The binder covers a largely helical surface of a HEPN domain-containing protein. Small alanine side chains line the middle of this surface, with aromatic, aliphatic and basic residues around them and a loop at one edge. All structures and binding effects described here are computed, and none has been measured.

Target sequence: MRAGFYSWACFKAQQAGEYAVKALLYGMGVMAYGHSIKKLLDVLSQKIEVPSELFNRARLLDRHYIPPRYPDAYIEGSPYEYYGENDAREAINSAREIIEFIRRIAHEKIEKS

Starting minibinder sequence: MNEEKAKHVLKIIDALVKLLDALENVSVYRPVEAVEDIIKELEKLSKIMKSSGGFEYFKDFDV

Backbone model:
């Protein structure tokens, strides 16, 4: 039970980072697709400066994305059952860093309008 | 990006922060109540994102 939760938490942290970048891109009128936070940041970097450390956070989080073609990733014996608390904490912190950057940019766009 | 869109983006960001807070709590302290909190935050986030008119853009979030 706990091991499956930690991998699920890492997956949801990846989704949070993914949707944060997508939300900003959507607000800027940019259509970006896919689930890779790193690739979404590549698109964003064509419009604004993106700190290099966020690409490192994005690559870490992208490891946790579970494609729809692997629906049994959480069954007993899968590699995901070996996730631990430290994995989840690192993923959550990485997503927070991305989200805080996106929040700052959204605020800056309000002030510049 | 106009002020209305920026405010909507900030609402989505706010909900994502709350999701991360809930995930952190379940992973450390309170598995049952925090699962209920996560479900609540996911439902709220889904409503906010779908209200943006971007349902097709955000449709995979709950998967």
């Amino acid at each position: 039970m706990r091991a499956g939760f930690y991998s699920w938490a890492c997956f949801k942290a990846q989704q949070a980072g993914e949707y944060a970048v997508k939300a900003l891109l959507y607000g800027m009128g940019v259509m970006a697709y896919g689930h890779s936070i790193k690739k979404l940041l590549d698109v964003l970097s064509q419009k604004i400066e993106v700190p290099s450390e966020l690409f490192n956070r994005a690559r870490l989080l992208d490891r946790h994305y579970i494609p729809p073609r692997y629906p049994d990733a959480y069954i007993e014996g899968s590699p995901y059952e070996y996730y631990g608390e430290n994995d989840a904490r690192e993923a959550i912190n990485s997503a927070r860093e991305i989200i805080e950057f996106i929040r700052r940019i959204a605020h800056e766009k309000i002030e510049k309008s | 990006m106009n002020e209305e869109k920026a405010k909507h983006v900030l609402k989505i960001i706010d909900a994502l922060v709350k999701l991360l807070d809930a995930l952190e709590n379940v992973s450390v302290y309170r598995p049952v109540e925090a699962v209920e909190d996560i479900i609540k935050e996911l439902e709220k986030l889904s409503k906010i994102m779908k209200s943006s008119g971007g349902f097709e853009y955000f449709k995979d979030f709950d998967v």

The binder has 63 residues. Its first helix lays I12, L16, L20 and L23 along the target's alanines, while its D21 and E24 form salt bridges with target R96. A second helix reaches target W8 and Y19, and a C-terminal tail brings binder Y57 and F58 against target Y26. Mutations are always in the binder, and each design is compared with its parent, the best design so far.

## Design 1: F55L and V63I

With F55L and V63I, the design is predicted to bind better and becomes the parent. Position 55 has no steady target contact before or after. Binder V63 makes a backbone hydrogen bond to target K12, which I63 only grazes. Elsewhere, binder K5 gains contact with target Y26, and binder Y57 with target L25. The benefit may be indirect, since the mutated residues' own contacts do not explain it.

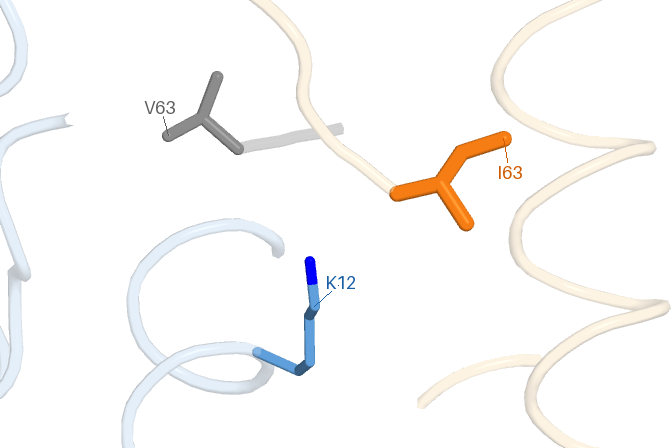
V63I beside target K12, with the old binder laid onto the new pose, the old side chain gray, the new one orange and the target residue blue. The close-ups each come from a single predicted structure, whose polar contacts are dashed; the text goes by what most predictions agree on, which may be fewer bonds.

## Design 2: S52W

S52W leaves computed binding about the same, and the parent stays. In the second helix, serine touches target Y26 and makes a backbone hydrogen bond to it. Tryptophan spreads over target A23, Y26 and G27 but loses that bond, so gains and losses may cancel.

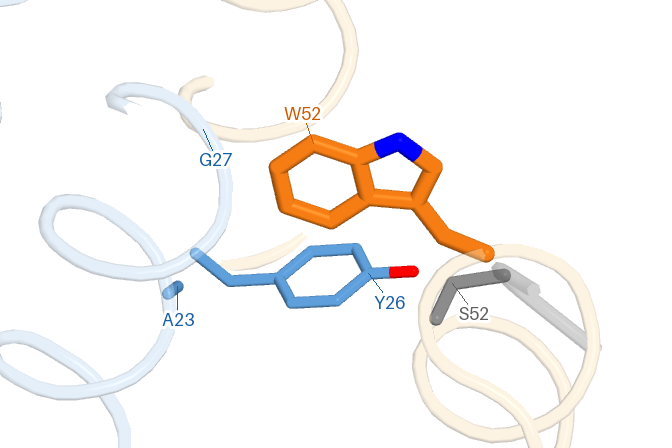
S52W with target A23, Y26 and G27.

## Design 3: L16E and L42Y

The design carrying L16E and L42Y ranks far lower. Binder E16 still lies against target A16 and A20, adding a hydrogen bond to the latter's backbone. In the second helix, Y42 keeps target K12 but exchanges contact with target W8 for a hydrogen bond to Q15. Burying a carboxylate among alanines probably costs more than these bonds repay, although the mutations are not separated.

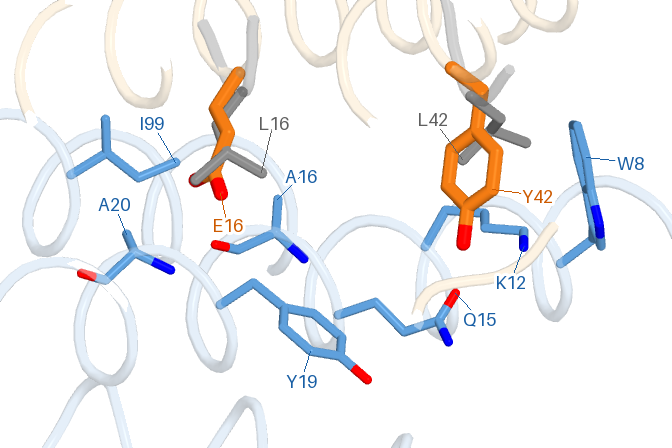
L16E and L42Y among target W8, K12, Q15, A16 and A20.

## Design 4: L10Y and L16M

Predicted affinity is lower with L10Y and L16M, both in the first helix. Binder Y10 gains a hydrogen bond to target H107 but loses target A106, while M16 trades target A20 for Y19. Each replacement gives up an alanine contact, suggesting that leucine fits more closely at one or both sites.

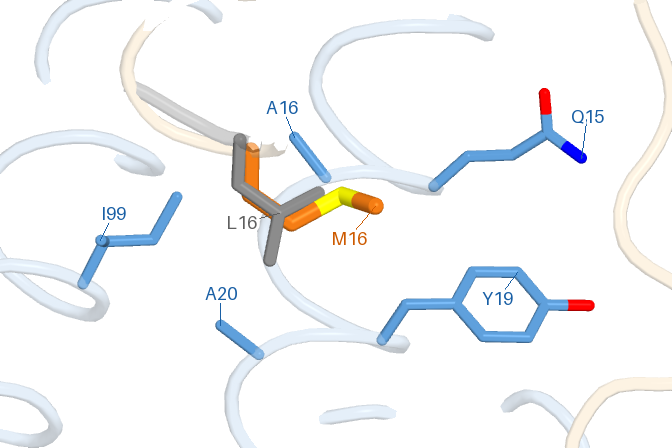
L16M near target A16, Y19 and A20.

## Design 5: I13V, L20F and D60E

Combining I13V, L20F and D60E sends computed binding sharply down, and the binder cannot be placed reliably. In the parent, I13 touches target I102 and R103, D60 touches target H35, and L20 nestles among target A16, I92, A95, R96 and I99. A phenyl ring may be too bulky for that pocket, but there are no dependable new contacts to confirm this.

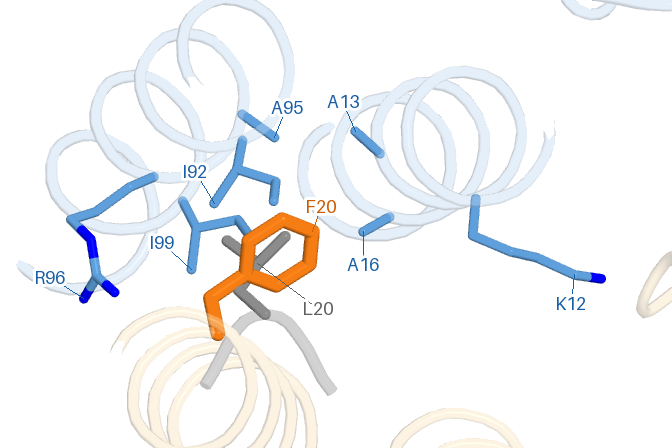
L20F amid target A16, I92, A95, R96 and I99.

## Design 6: L16R and Y57H

L16R with Y57H is predicted to bind far worse, and the modelled complex is too uncertain to interpret. Arginine brings a long, charged side chain to a position facing target A16 and A20. Histidine shrinks the tail ring that covers target L25, Y26 and the adjoining loop in the parent. Either could account for the loss.

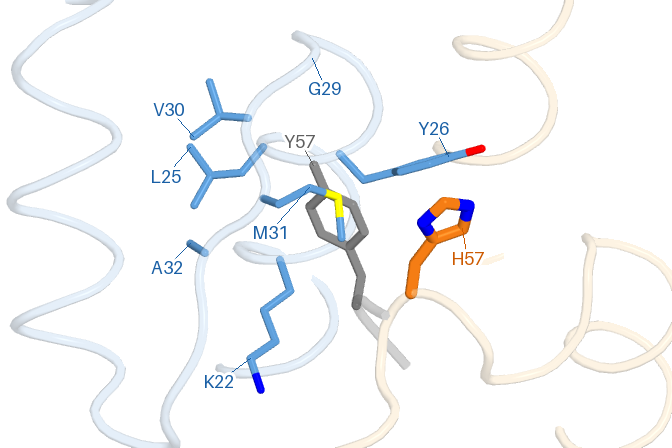
Y57H beside target L25, Y26, V30, M31 and A32.

## Design 7: F58M

F58M alone lowers predicted affinity. The tail phenylalanine sits among target Y19, K22, A23 and Y26, whereas methionine retains only A23. A broad, rigid ring appears to span the space between the target's tyrosines in a way that a flexible chain cannot.

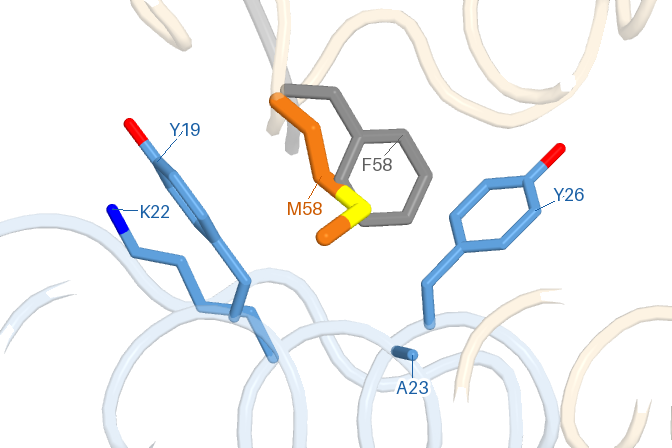
F58M with target Y19, K22, A23 and Y26.

## Design 8: M1F and Y57L

The pairing of M1F and Y57L is inferior by the score. At the binder's N-terminus, F1 keeps target G27 and K109 and adds target L24, M28, A106 and I110. Binder L57, however, touches only target M31 and Y33, losing the tyrosine's hydrogen bond to the backbone of target V30. The loss in the tail plausibly dominates, though F1 is not shown to help.

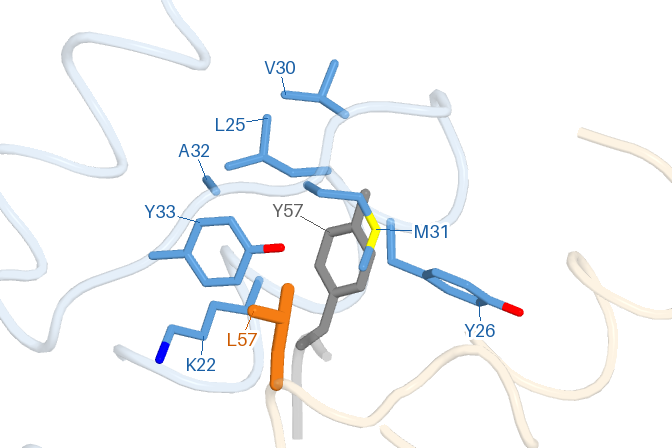
Y57L near target Y26, V30, M31 and Y33.

## Design 9: L16G and L42P

Computed binding goes down with L16G and L42P. Lacking a side chain, G16 only brushes target A16 and I99 and leaves target A20. Binder P42 keeps target W8 but loses K12. Glycine and proline both tend to destabilize helices, so the cost may lie in the binder's fold as well as its packing.

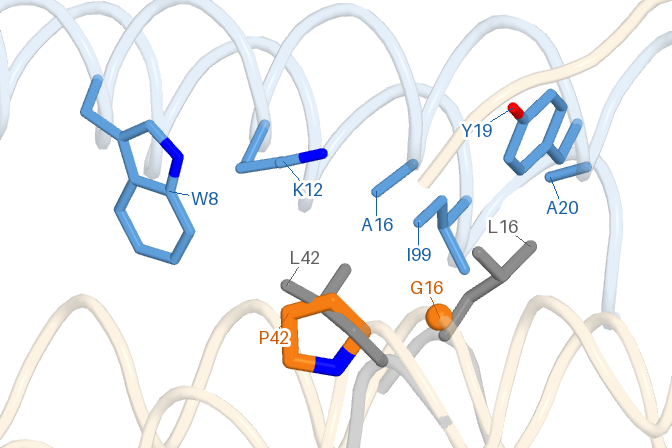
L16G and L42P with target W8, K12, A16, A20 and I99.

## Design 10: L20F and F61Y

L20F together with F61Y ranks far lower and yields no trustworthy binding geometry. In the parent, tail residue F61 rests on target Y19 and makes a backbone hydrogen bond to it. Because L20F is shared with design 5, crowding of the pocket around target A95 is the simplest inference, although this mutation is not tested alone.

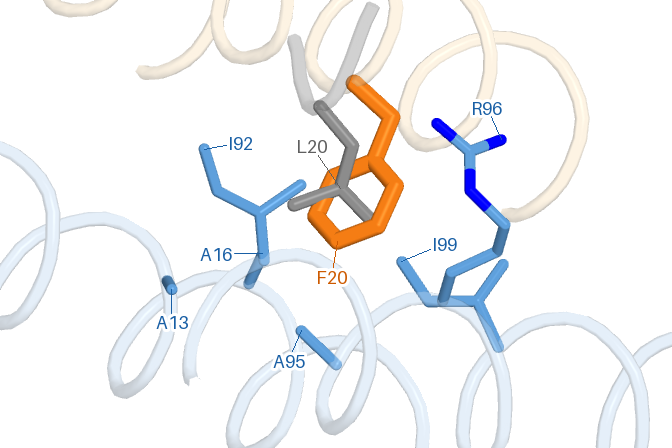
L20F surrounded by target A13, A16, I92, A95 and I99.

## Design 11: L23F, D60M and F61R

With L23F, D60M and F61R, predicted affinity is essentially unchanged, and the parent is retained. Binder F23 gains target F5 and W8 but loses I92, and position 60 moves from target H35 to Y19. Binder R61 forms a salt bridge with target E18 and hydrogen bonds to target Q14 and H35. This richer polar network brings no net gain, perhaps because the cost of shedding water and the lost packing offset it.

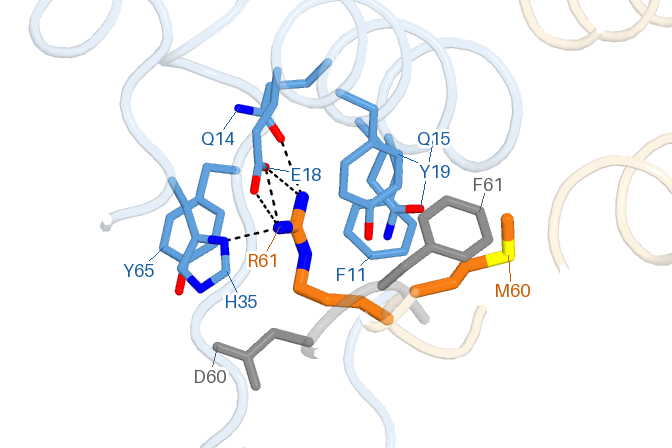
F61R and D60M near target Q14, Q15, E18, Y19 and H35.

## Design 12: M1L

The M1L design is predicted to bind worse. Leucine keeps the methionine's contacts with target G27 and K109 and adds target M28, so local packing does not explain the result. Farther away, binder K5 loses target Y26 and binder I38 loses target F5 and W8, which may reflect a less favorable overall seating.

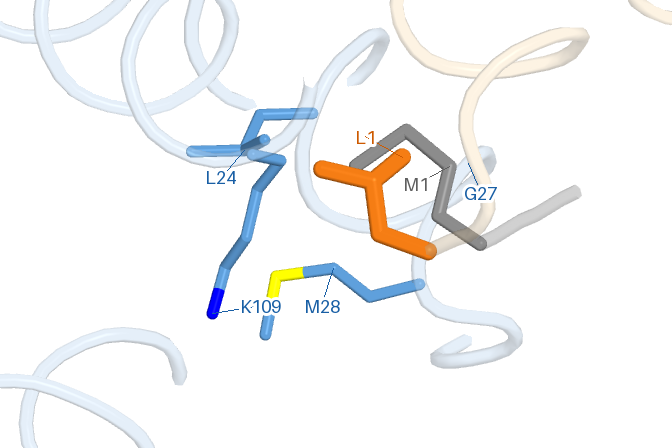
M1L beside target L24, G27, M28 and K109.

## Design 13: F58M and F61D

Introducing F58M and F61D lowers computed binding. Both parent rings lie against target Y19, whereas M58 merely skims target K22 and D61 hardly reaches target Q15. The binder also shifts on the surface. As in design 7, the tail seems to lose an aromatic anchor, but the share due to F61D is unresolved.

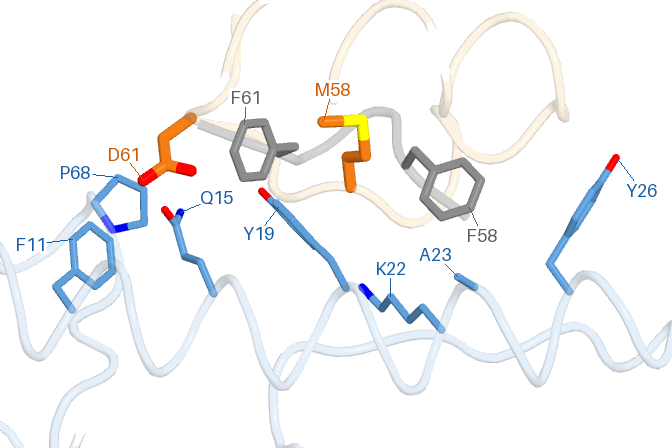
F58M and F61D with target Q15, Y19, K22 and Y26.

## Design 14: H8V, I13L and V26L

H8V, I13L and V26L, all in the first helix, raise predicted affinity and are carried forward. Binder V8 meets target Y26, where histidine has no steady contact. L13 keeps target I102 and R103 and adds A20, while L26 keeps target F5 and adds the target's M1. Each modestly extends nonpolar packing, a plausible source of the gain, though none can be credited individually.

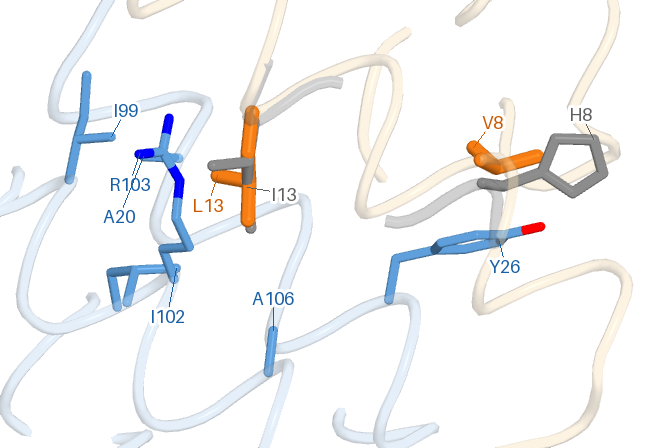
I13L and H8V near target A20, Y26, I102 and R103.

## Design 15: Y57D

Y57D ranks lower than the new parent. Tyrosine lies across target L25, Y26, V30 and A32 and hydrogen bonds to the V30 backbone, whereas aspartate keeps only a marginal contact with Y26. The short, charged side chain presumably replaces neither the ring's surface nor its hydroxyl donor.

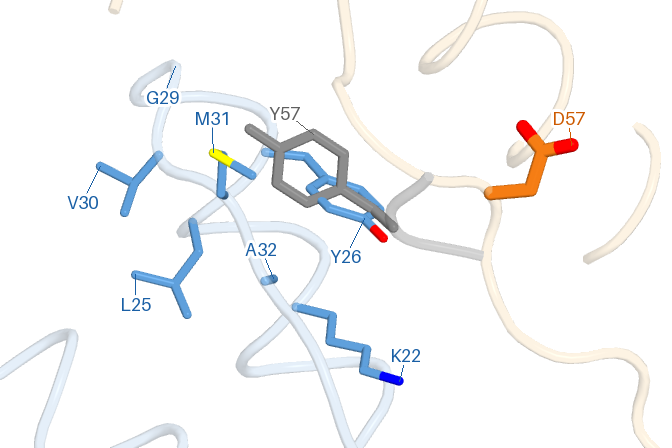
Y57D beside target L25, Y26, V30 and A32.

## Design 16: E4H and I38V

The design with E4H and I38V is superior by the score and becomes the parent. Early in the first helix, H4 lightly touches target Y26, whereas glutamate has no steady partner. In the second helix, V38 contacts target W8 just as isoleucine does, and binder L26 now reaches that tryptophan too. The smaller valine may make room for it, but such small changes leave the cause uncertain.

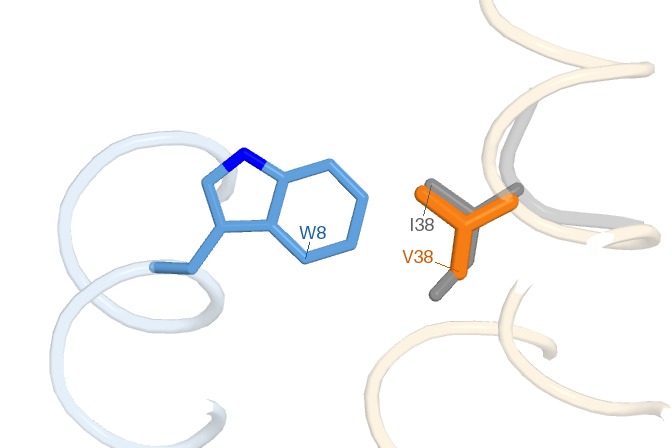
I38V next to target W8.

## Design 17: K59I

K59I makes predicted affinity far lower. The tail lysine has no steady target contact, while isoleucine lies against target Y19 and K22 and makes a backbone hydrogen bond to K22. Meanwhile, binder M1 loses target I110 and S113, and binder K5 loses its hydrogen bond to the target Y26 backbone. A new hydrophobic residue may rearrange the tail at the expense of contacts elsewhere.

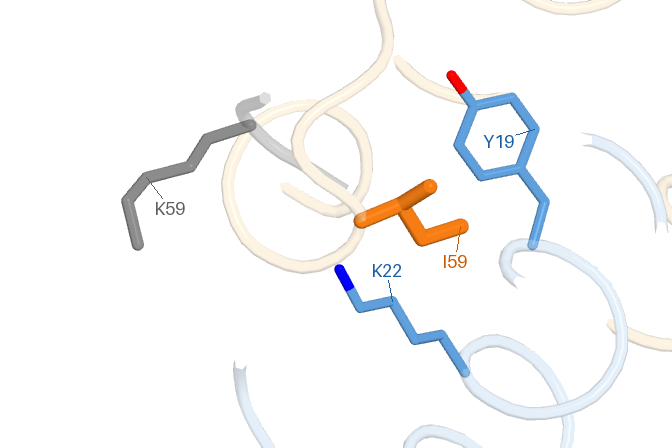
K59I with target Y19 and K22, the old binder laid onto the new pose.

## Design 18: V17T and Y57E

With V17T and Y57E, computed binding falls steeply. In the first helix, V17 only skirts target R96, I99 and R103, and threonine gains a hydrogen bond to R103. Binder E57 touches target K22 and A32 but gives up target L25, Y26 and V30, including the backbone bond. Design 15 suggests that losing tyrosine contributes, though V17T may add to the cost.

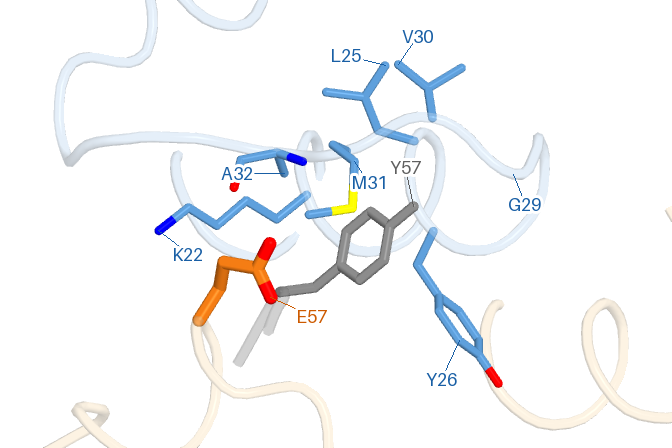
Y57E near target K22, L25, Y26, V30 and A32.

## Design 19: S27V

S27V is predicted to bind better and is kept. Near the end of the first helix, serine touches target Y6, while valine reaches both Y6 and A88. Binder V28 also gains target R89, and binder L42 regains target W8. A small nonpolar side chain appears to suit this aromatic and alanine patch better than a hydroxyl does.

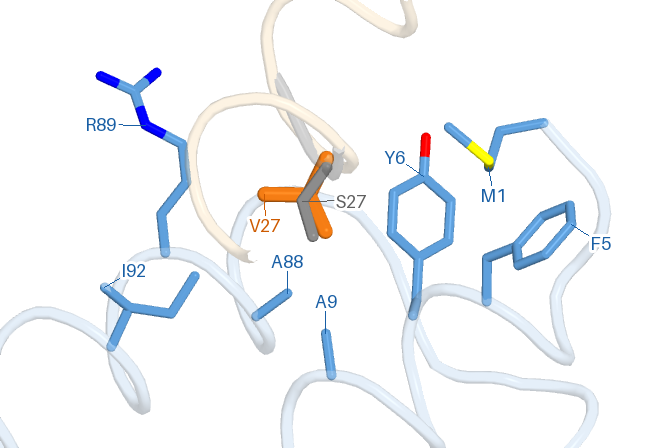
S27V among target Y6, A88 and R89.

## The resulting interface

Design 19 is the best overall and ranks far higher than the start, with a confidently predicted interface. It carries E4H, H8V, I13L, V26L, S27V, I38V, F55L and V63I.

Final sequence: MNEHKAKVVLKILDALVKLLDALENLVVYRPVEAVEDVIKELEKLSKIMKSSGGLEYFKDFDI

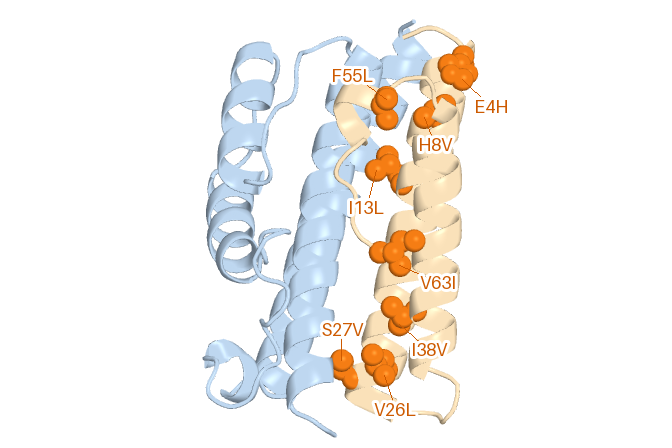
The whole final complex, with the target pale blue, the binder pale orange and side chains that differ from the start as orange spheres.

The predictions favor a first helix with medium-sized aliphatic side chains over the target's alanines. Binder L16 covers target A16 and A20, and binder L20 fills the pocket by target I92, A95 and I99, while the binder's acidic D21 and E24 pair with target R96. Designs with charge, glycine or methionine at position 16, or phenylalanine at 20, all rank lower, although each carries other mutations. Modest nonpolar extensions are favored, most clearly valine at binder position 27, and as a group V8, L13 and L26. In the second helix, aliphatic V38 and L42 cover target W8.

In the tail, the predictions favor tyrosine at 57, to cover the target loop and hydrogen bond to its backbone, and phenylalanine at 58, between target Y19 and Y26. They also favor keeping methionine at binder position 1 and avoiding isoleucine in place of K59. Extra contacts alone do not ensure higher predicted affinity, and the favored designs extend the interface while leaving the central leucines and these tail aromatics in place.